# Designing a minibinder against a Streptomyces transcriptional regulator

The target is a helix-turn-helix transcriptional regulator from Streptomyces, or possibly one domain of it.

Target sequence: MPAVTRLTQDRAGQSVCRVPDDVIDDGWIDREAARIGTRIRTVREYRGLTQETVFLAVPMNRAHYQEIEAGRANPTLRTLIRIARAIGVDLSELVT

Starting binder sequence: SPAAELAEREYREHLKFLSKLISQGHEALAESSDREERRDIRATIAFFARLFDERVRAHRAANQ

The two are predicted to dock like this:
């Protein structure tokens, strides 16, 4: 069983450990989301692609894609693979 | 010291992140029937597993 640091806690500042309101341990999640989003944007721009070209190719809706690039969403591995394919790069270029 | 404690926390957080991605990879593999997607998922799992091992070894060596 892979280790799960936190259940899918949202941005409400809650945790699943004991009482959701008692846990404020999503800093690493936010940091990873921001890093990934910035990297996706950088690679996409280097390739000369618009956001629209990419989210239509994934496919995913505009708002969801924009949240990912902005670092406000934490994409799953499958989503990251699909984005990498849509941009035309190896996933290793998006996650390091 | 506070610096050592921060470094240890960041190390543990990075491993947790890699473990989460590996777990998601296995779940995605169980759900996928597309040959190219499955290949990409397997390669990705292998990459993260190697990165995980590298981080563990580097941390162990730095704290020997």

All structures and binding effects described here are computed, and only experiments could confirm them.

1. What does E13N/F47I do to the starting design, our first baseline? Computed binding goes down. In the baseline, binder E13 on helix 1 lies against target W28 and forms a salt bridge with target R31, while binder F47 on helix 2 touches target S92. The candidate cannot be placed reliably on the target. Losing the charge pair may matter, but the two changes cannot be separated.

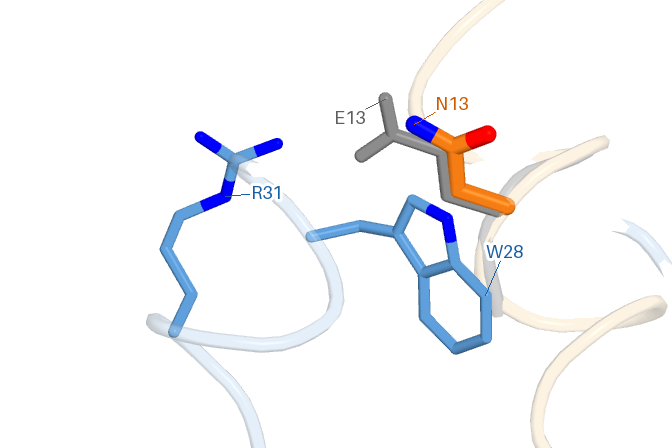
E13N laid onto the baseline pose near target W28 and R31, with the old side chain gray, the new one orange and target residues blue. These views use one predicted model apiece and draw its polar contacts as dashes; the text counts only contacts that most of the models share.

2. How does E13W/F17I fare? It is predicted to bind far more weakly, and its position on the target is uncertain. Tryptophan cannot form a salt bridge with target R31, and isoleucine replaces a helix 1 ring that rests against target W28, E32 and I36. Either change could be responsible.

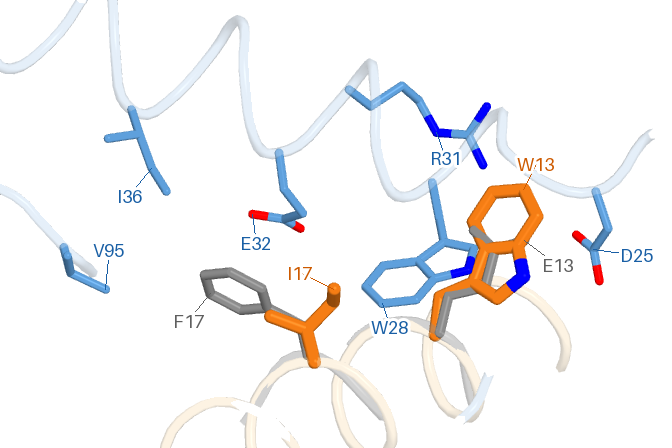
E13W/F17I laid onto the baseline pose, with target W28, R31, E32 and I36.

3. What happens with E31G in the binder's first helix? The predicted effect is negative, and no dependable binding arrangement emerges. Binder E31 has no lasting contact with the target, so contacts do not explain this. Glycine's flexibility may destabilize the helix.

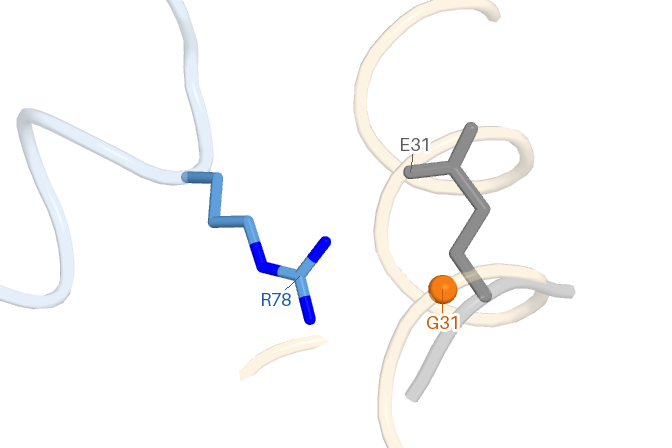
E31G laid onto the baseline pose, with target R78.

4. Does E37H, in helix 2, make a difference? Computed binding goes down sharply. Binder E37 forms a salt bridge with target R78, which a mostly neutral histidine would not replace. The candidate has no trustworthy placement, suggesting that this charge pair helps anchor the binder.

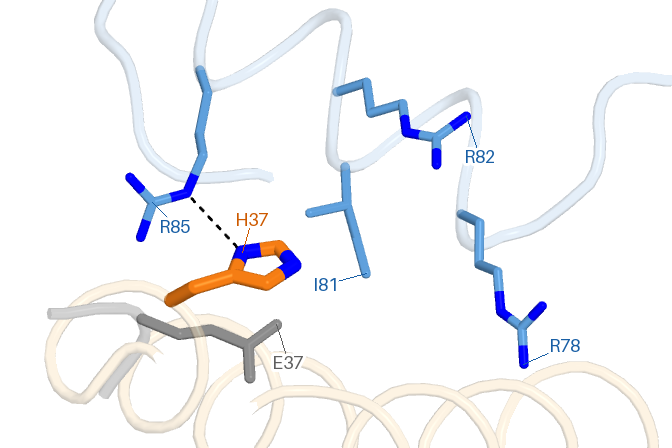
E37H with target R78, I81, R82 and R85.

5. What about E13D? It is predicted to bind far more tightly and becomes the baseline. Aspartate keeps the contact with target W28 and the salt bridge to R31, and now also touches target E32 despite their like charges. Elsewhere, binder L21 reaches target V95, while binder K20 and R55 gain hydrogen bonds to target N74 and the T96 backbone, respectively. The shorter acid may let the binder settle closer while preserving the charge pair.

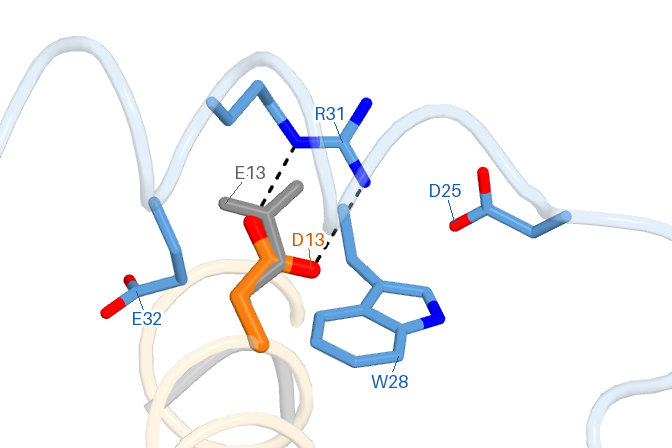
E13D with the old binder laid onto the new pose, near target D25, W28, R31 and E32.

6. How does L21H/F52N compare with this baseline? It is expected to be a much weaker binder. Binder L21 nestles among target L77, L80 and V95, and binder F52 on helix 2 covers target T5, C17 and V19. The candidate cannot be positioned reliably. Polar side chains probably suit these largely hydrophobic surfaces poorly, though each change's share is unknown.

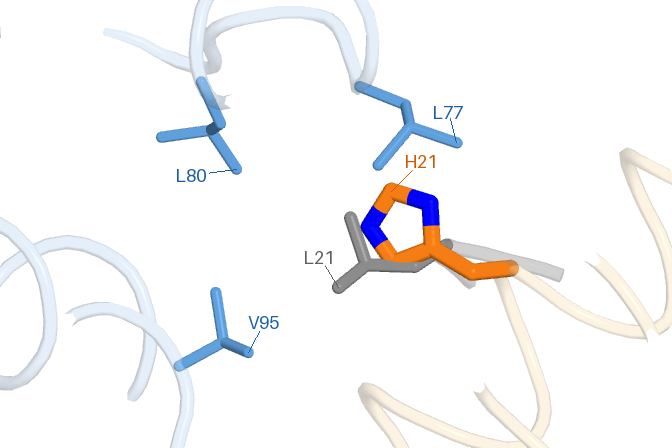
L21H with target L77, L80 and V95.

7. What follows from F48R in helix 2? It is predicted to impair binding severely, leaving no well-defined complex. Binder F48 sits against target L77, L91 and V95. Arginine would bring a charge into this oily patch, where shedding its water is probably costly.

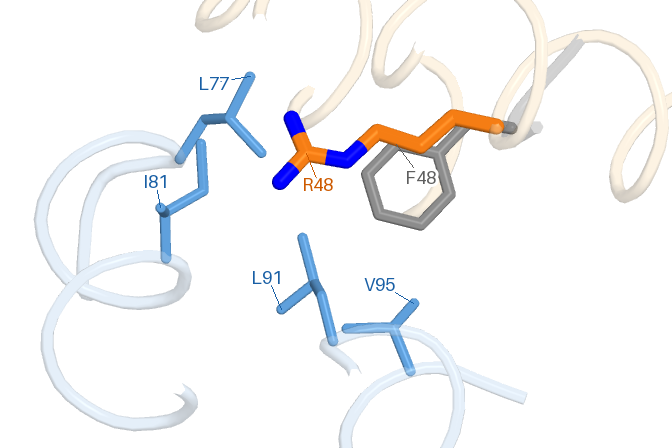
F48R laid onto the baseline pose, with target L77, I81, L91 and V95.

8. What is the effect of R12K/F52S? This candidate is predicted to bind more weakly. Binder R12 forms a salt bridge with target D22, but lysine holds no persistent contact despite its similar charge. Serine likewise gives up the contacts of binder F52 with target T5, C17 and V19. Both losses may contribute.

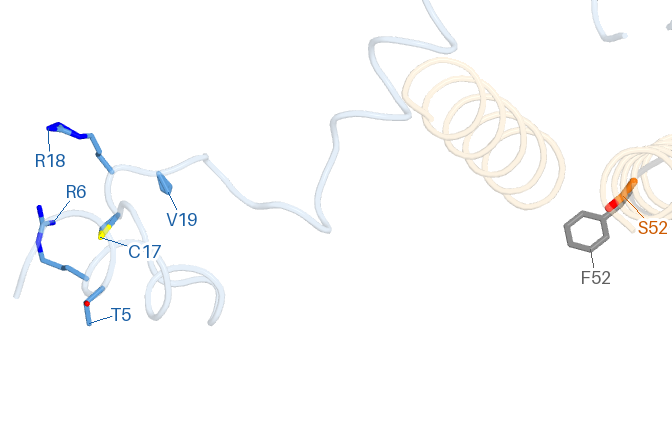
F52S with target T5, C17 and V19.

9. Where does F17L/F48L lead? Computed binding goes up substantially, and both changes join E13D in the baseline. Binder L17 still touches target E32 and I36, and binder L48 keeps target L77, although both lose target V95 and L48 also loses target L91. Binder H14 trades its hydrogen bond with target R35 for one to the V95 backbone and leans against target T96, while binder R55 loses its bond to T96. Smaller hydrophobic side chains may seat the helices better, but neither change can be credited alone.

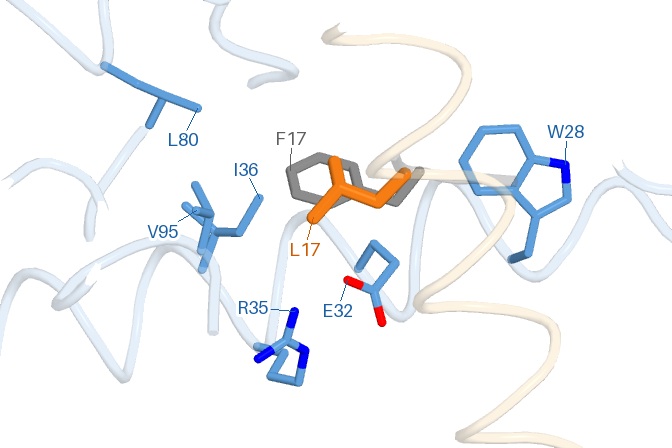
F17L with target W28, E32, I36 and V95.

10. How does the binder respond to G25I in helix 1? The predicted effect is strongly negative. Binder G25 only grazes target L77, and the candidate finds no reliable fit. There may be too little room for a bulky, branched side chain.

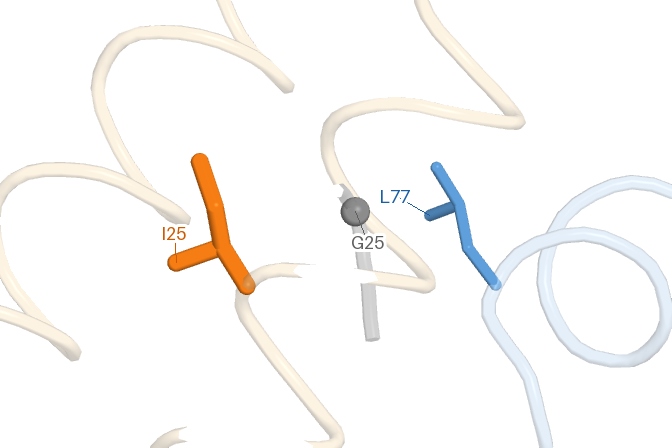
G25I with target L77.

11. What does A49V/R55Y do in helix 2? Computed binding stays about the same, so the baseline stands. Unlike alanine, binder V49 reaches target L7 and C17, while position 55 still only brushes the target. Binder H14 moves from target V95 and T96 to E32 and R35, and binder L21 loses target V95. The gains and losses may cancel.

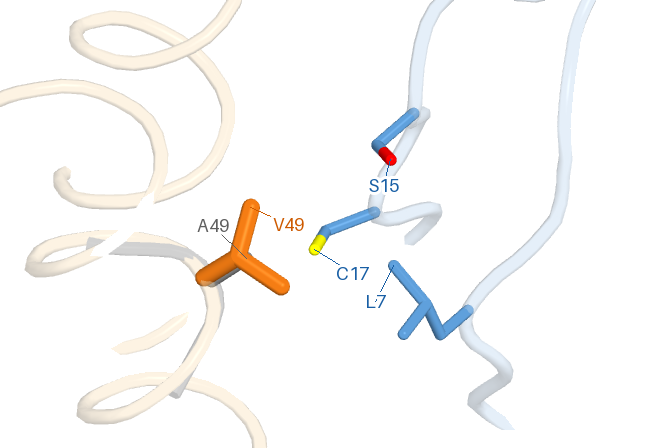
A49V with target L7, S15 and C17.

12. Does L21I, a swap between isomers, matter? The candidate is predicted to bind much more weakly. Leucine touches target L77, L80 and V95, whereas isoleucine retains only L77. A new salt bridge from binder K16 to target D22 and a contact from binder T44 to target I81 apparently do not compensate. This site seems to need leucine's shape as well as its hydrophobicity.

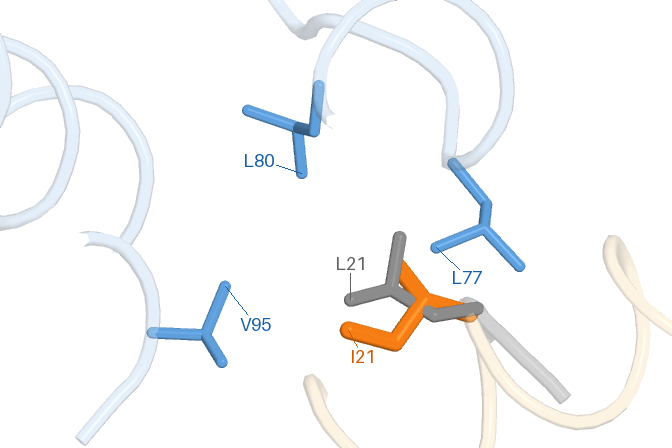
L21I with target L77, L80 and V95.

13. What comes of A4E, near the start of helix 1? The predicted effect is neutral, and the change is not kept. Neither side chain stays in touch with the target. A salt bridge appears between binder K16 and target D25, without evident benefit.

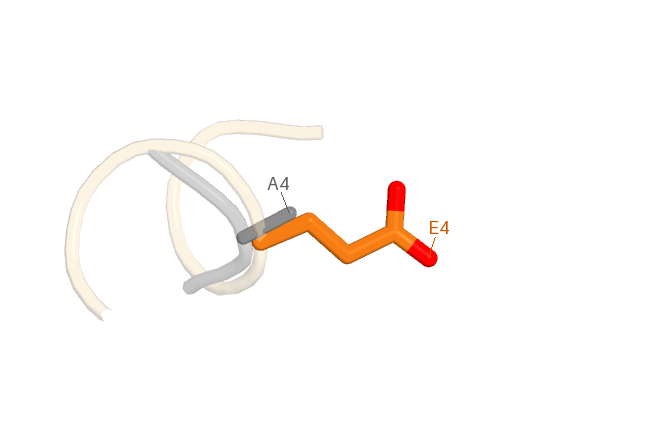
A4E, with no target residue close enough to be drawn.

14. How does K16R/L48F turn out? It is expected to be a weaker binder. Binder R16 keeps target W28 and adds a salt bridge to D25, and binder F48 regains target L91 and V95. However, the binder shifts: its H14 loses the hydrogen bond to the target V95 backbone, while its R55 gains one to the target T96 backbone. As in candidate 9, overall seating may matter more than extra contacts.

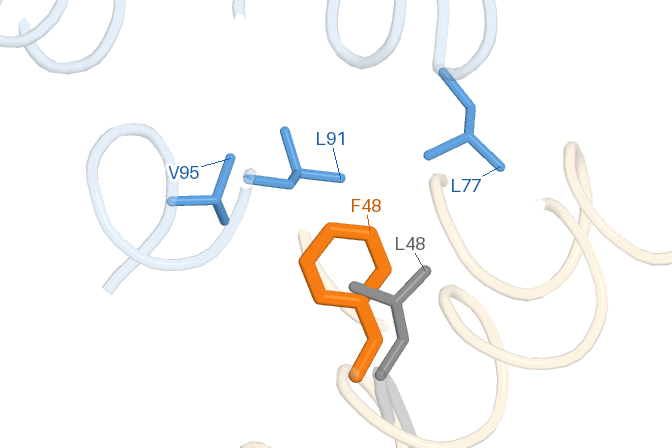
L48F with target L77, L91 and V95.

15. What should we expect of A28M/F47L? It is predicted to improve binding and becomes the baseline. Binder A28 on helix 1 hardly reaches target R78, whereas methionine lies along both L77 and R78. Binder L47 keeps target S92 and exchanges V95 for L91. Binder Q24 and L51 also gain contacts with target L77 and S92, respectively. The pair plausibly fits this surface more snugly, though their separate roles are untested.

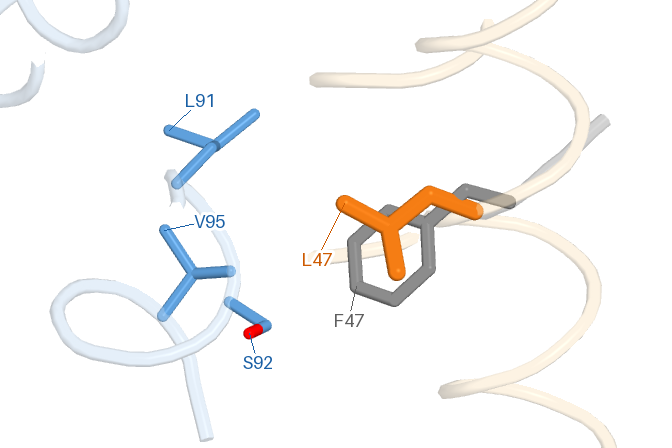
F47L with target L91, S92 and V95.

16. What results from R9W/L17K in helix 1? Computed binding goes down steeply, with no credible placement. Tryptophan removes a positive charge close to target R31, but lysine puts one where binder L17 meets target E32 and I36. Burying it beside I36 may be costly even with E32 nearby, although the bulky tryptophan could also be responsible.

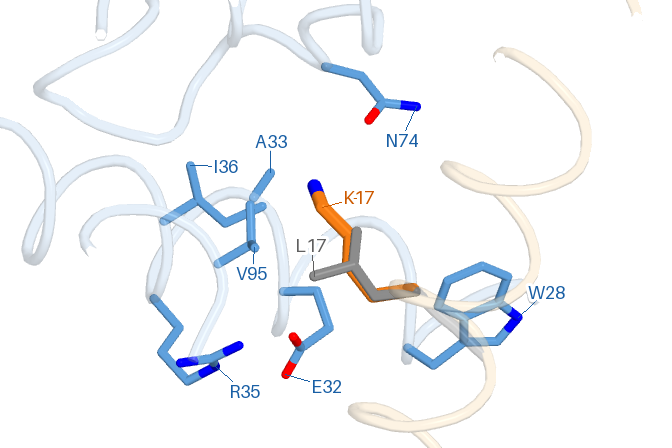
L17K laid onto the baseline pose, with target E32, R35 and I36.

17. How does K16F compare? Computed binding is essentially unchanged, and the baseline stays. Lysine and phenylalanine both rest against target W28, which suggests that this helix 1 position does not need a charge.

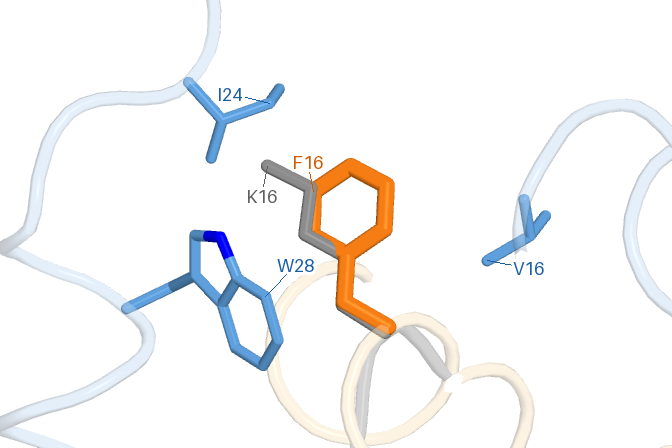
K16F with the old binder laid onto the new pose, near target V16, I24 and W28.

The best design overall is candidate 15, which carries E13D/F17L/A28M/F47L/F48L. Its interface is modelled with confidence, and it is predicted to bind far more tightly than the starting design.

Final binder sequence: SPAAELAEREYRDHLKLLSKLISQGHEMLAESSDREERRDIRATIALLARLFDERVRAHRAANQ

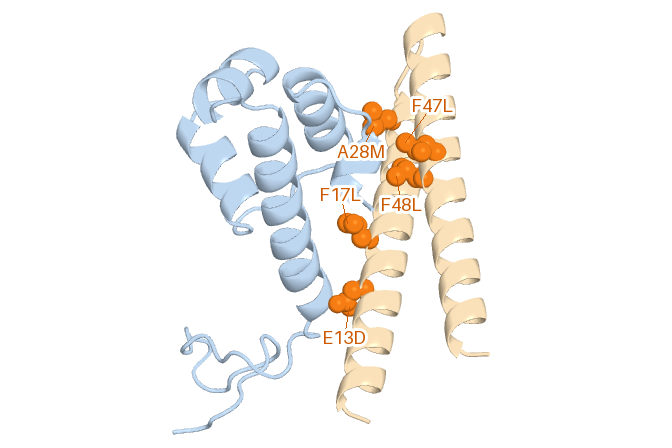
The final complex, with the target pale blue, the binder pale orange and side chains that differ from the start as orange spheres.

The predictions favor a binder with a closely fitted hydrophobic center. Binder L21 meets target L77, L80 and V95, supported by leucines at binder positions 17, 47 and 48 and methionine at 28, all four introduced through paired changes. Two acids flank this center: the short binder D13 pairs with target R31, and binder E37 with target R78. Binder H14, K20 and Q24 add hydrogen bonds to the target's V95 backbone, N74 and L77 backbone, respectively.

The predictions disfavor removing either acid, or placing isoleucine at binder position 21 or 25, arginine at 48, or glycine at 31. Paired changes also caution against polar side chains at 17, 21 and 52. Overall, they favor side chains that seem to let both helices seat well over those that simply touch more of the target.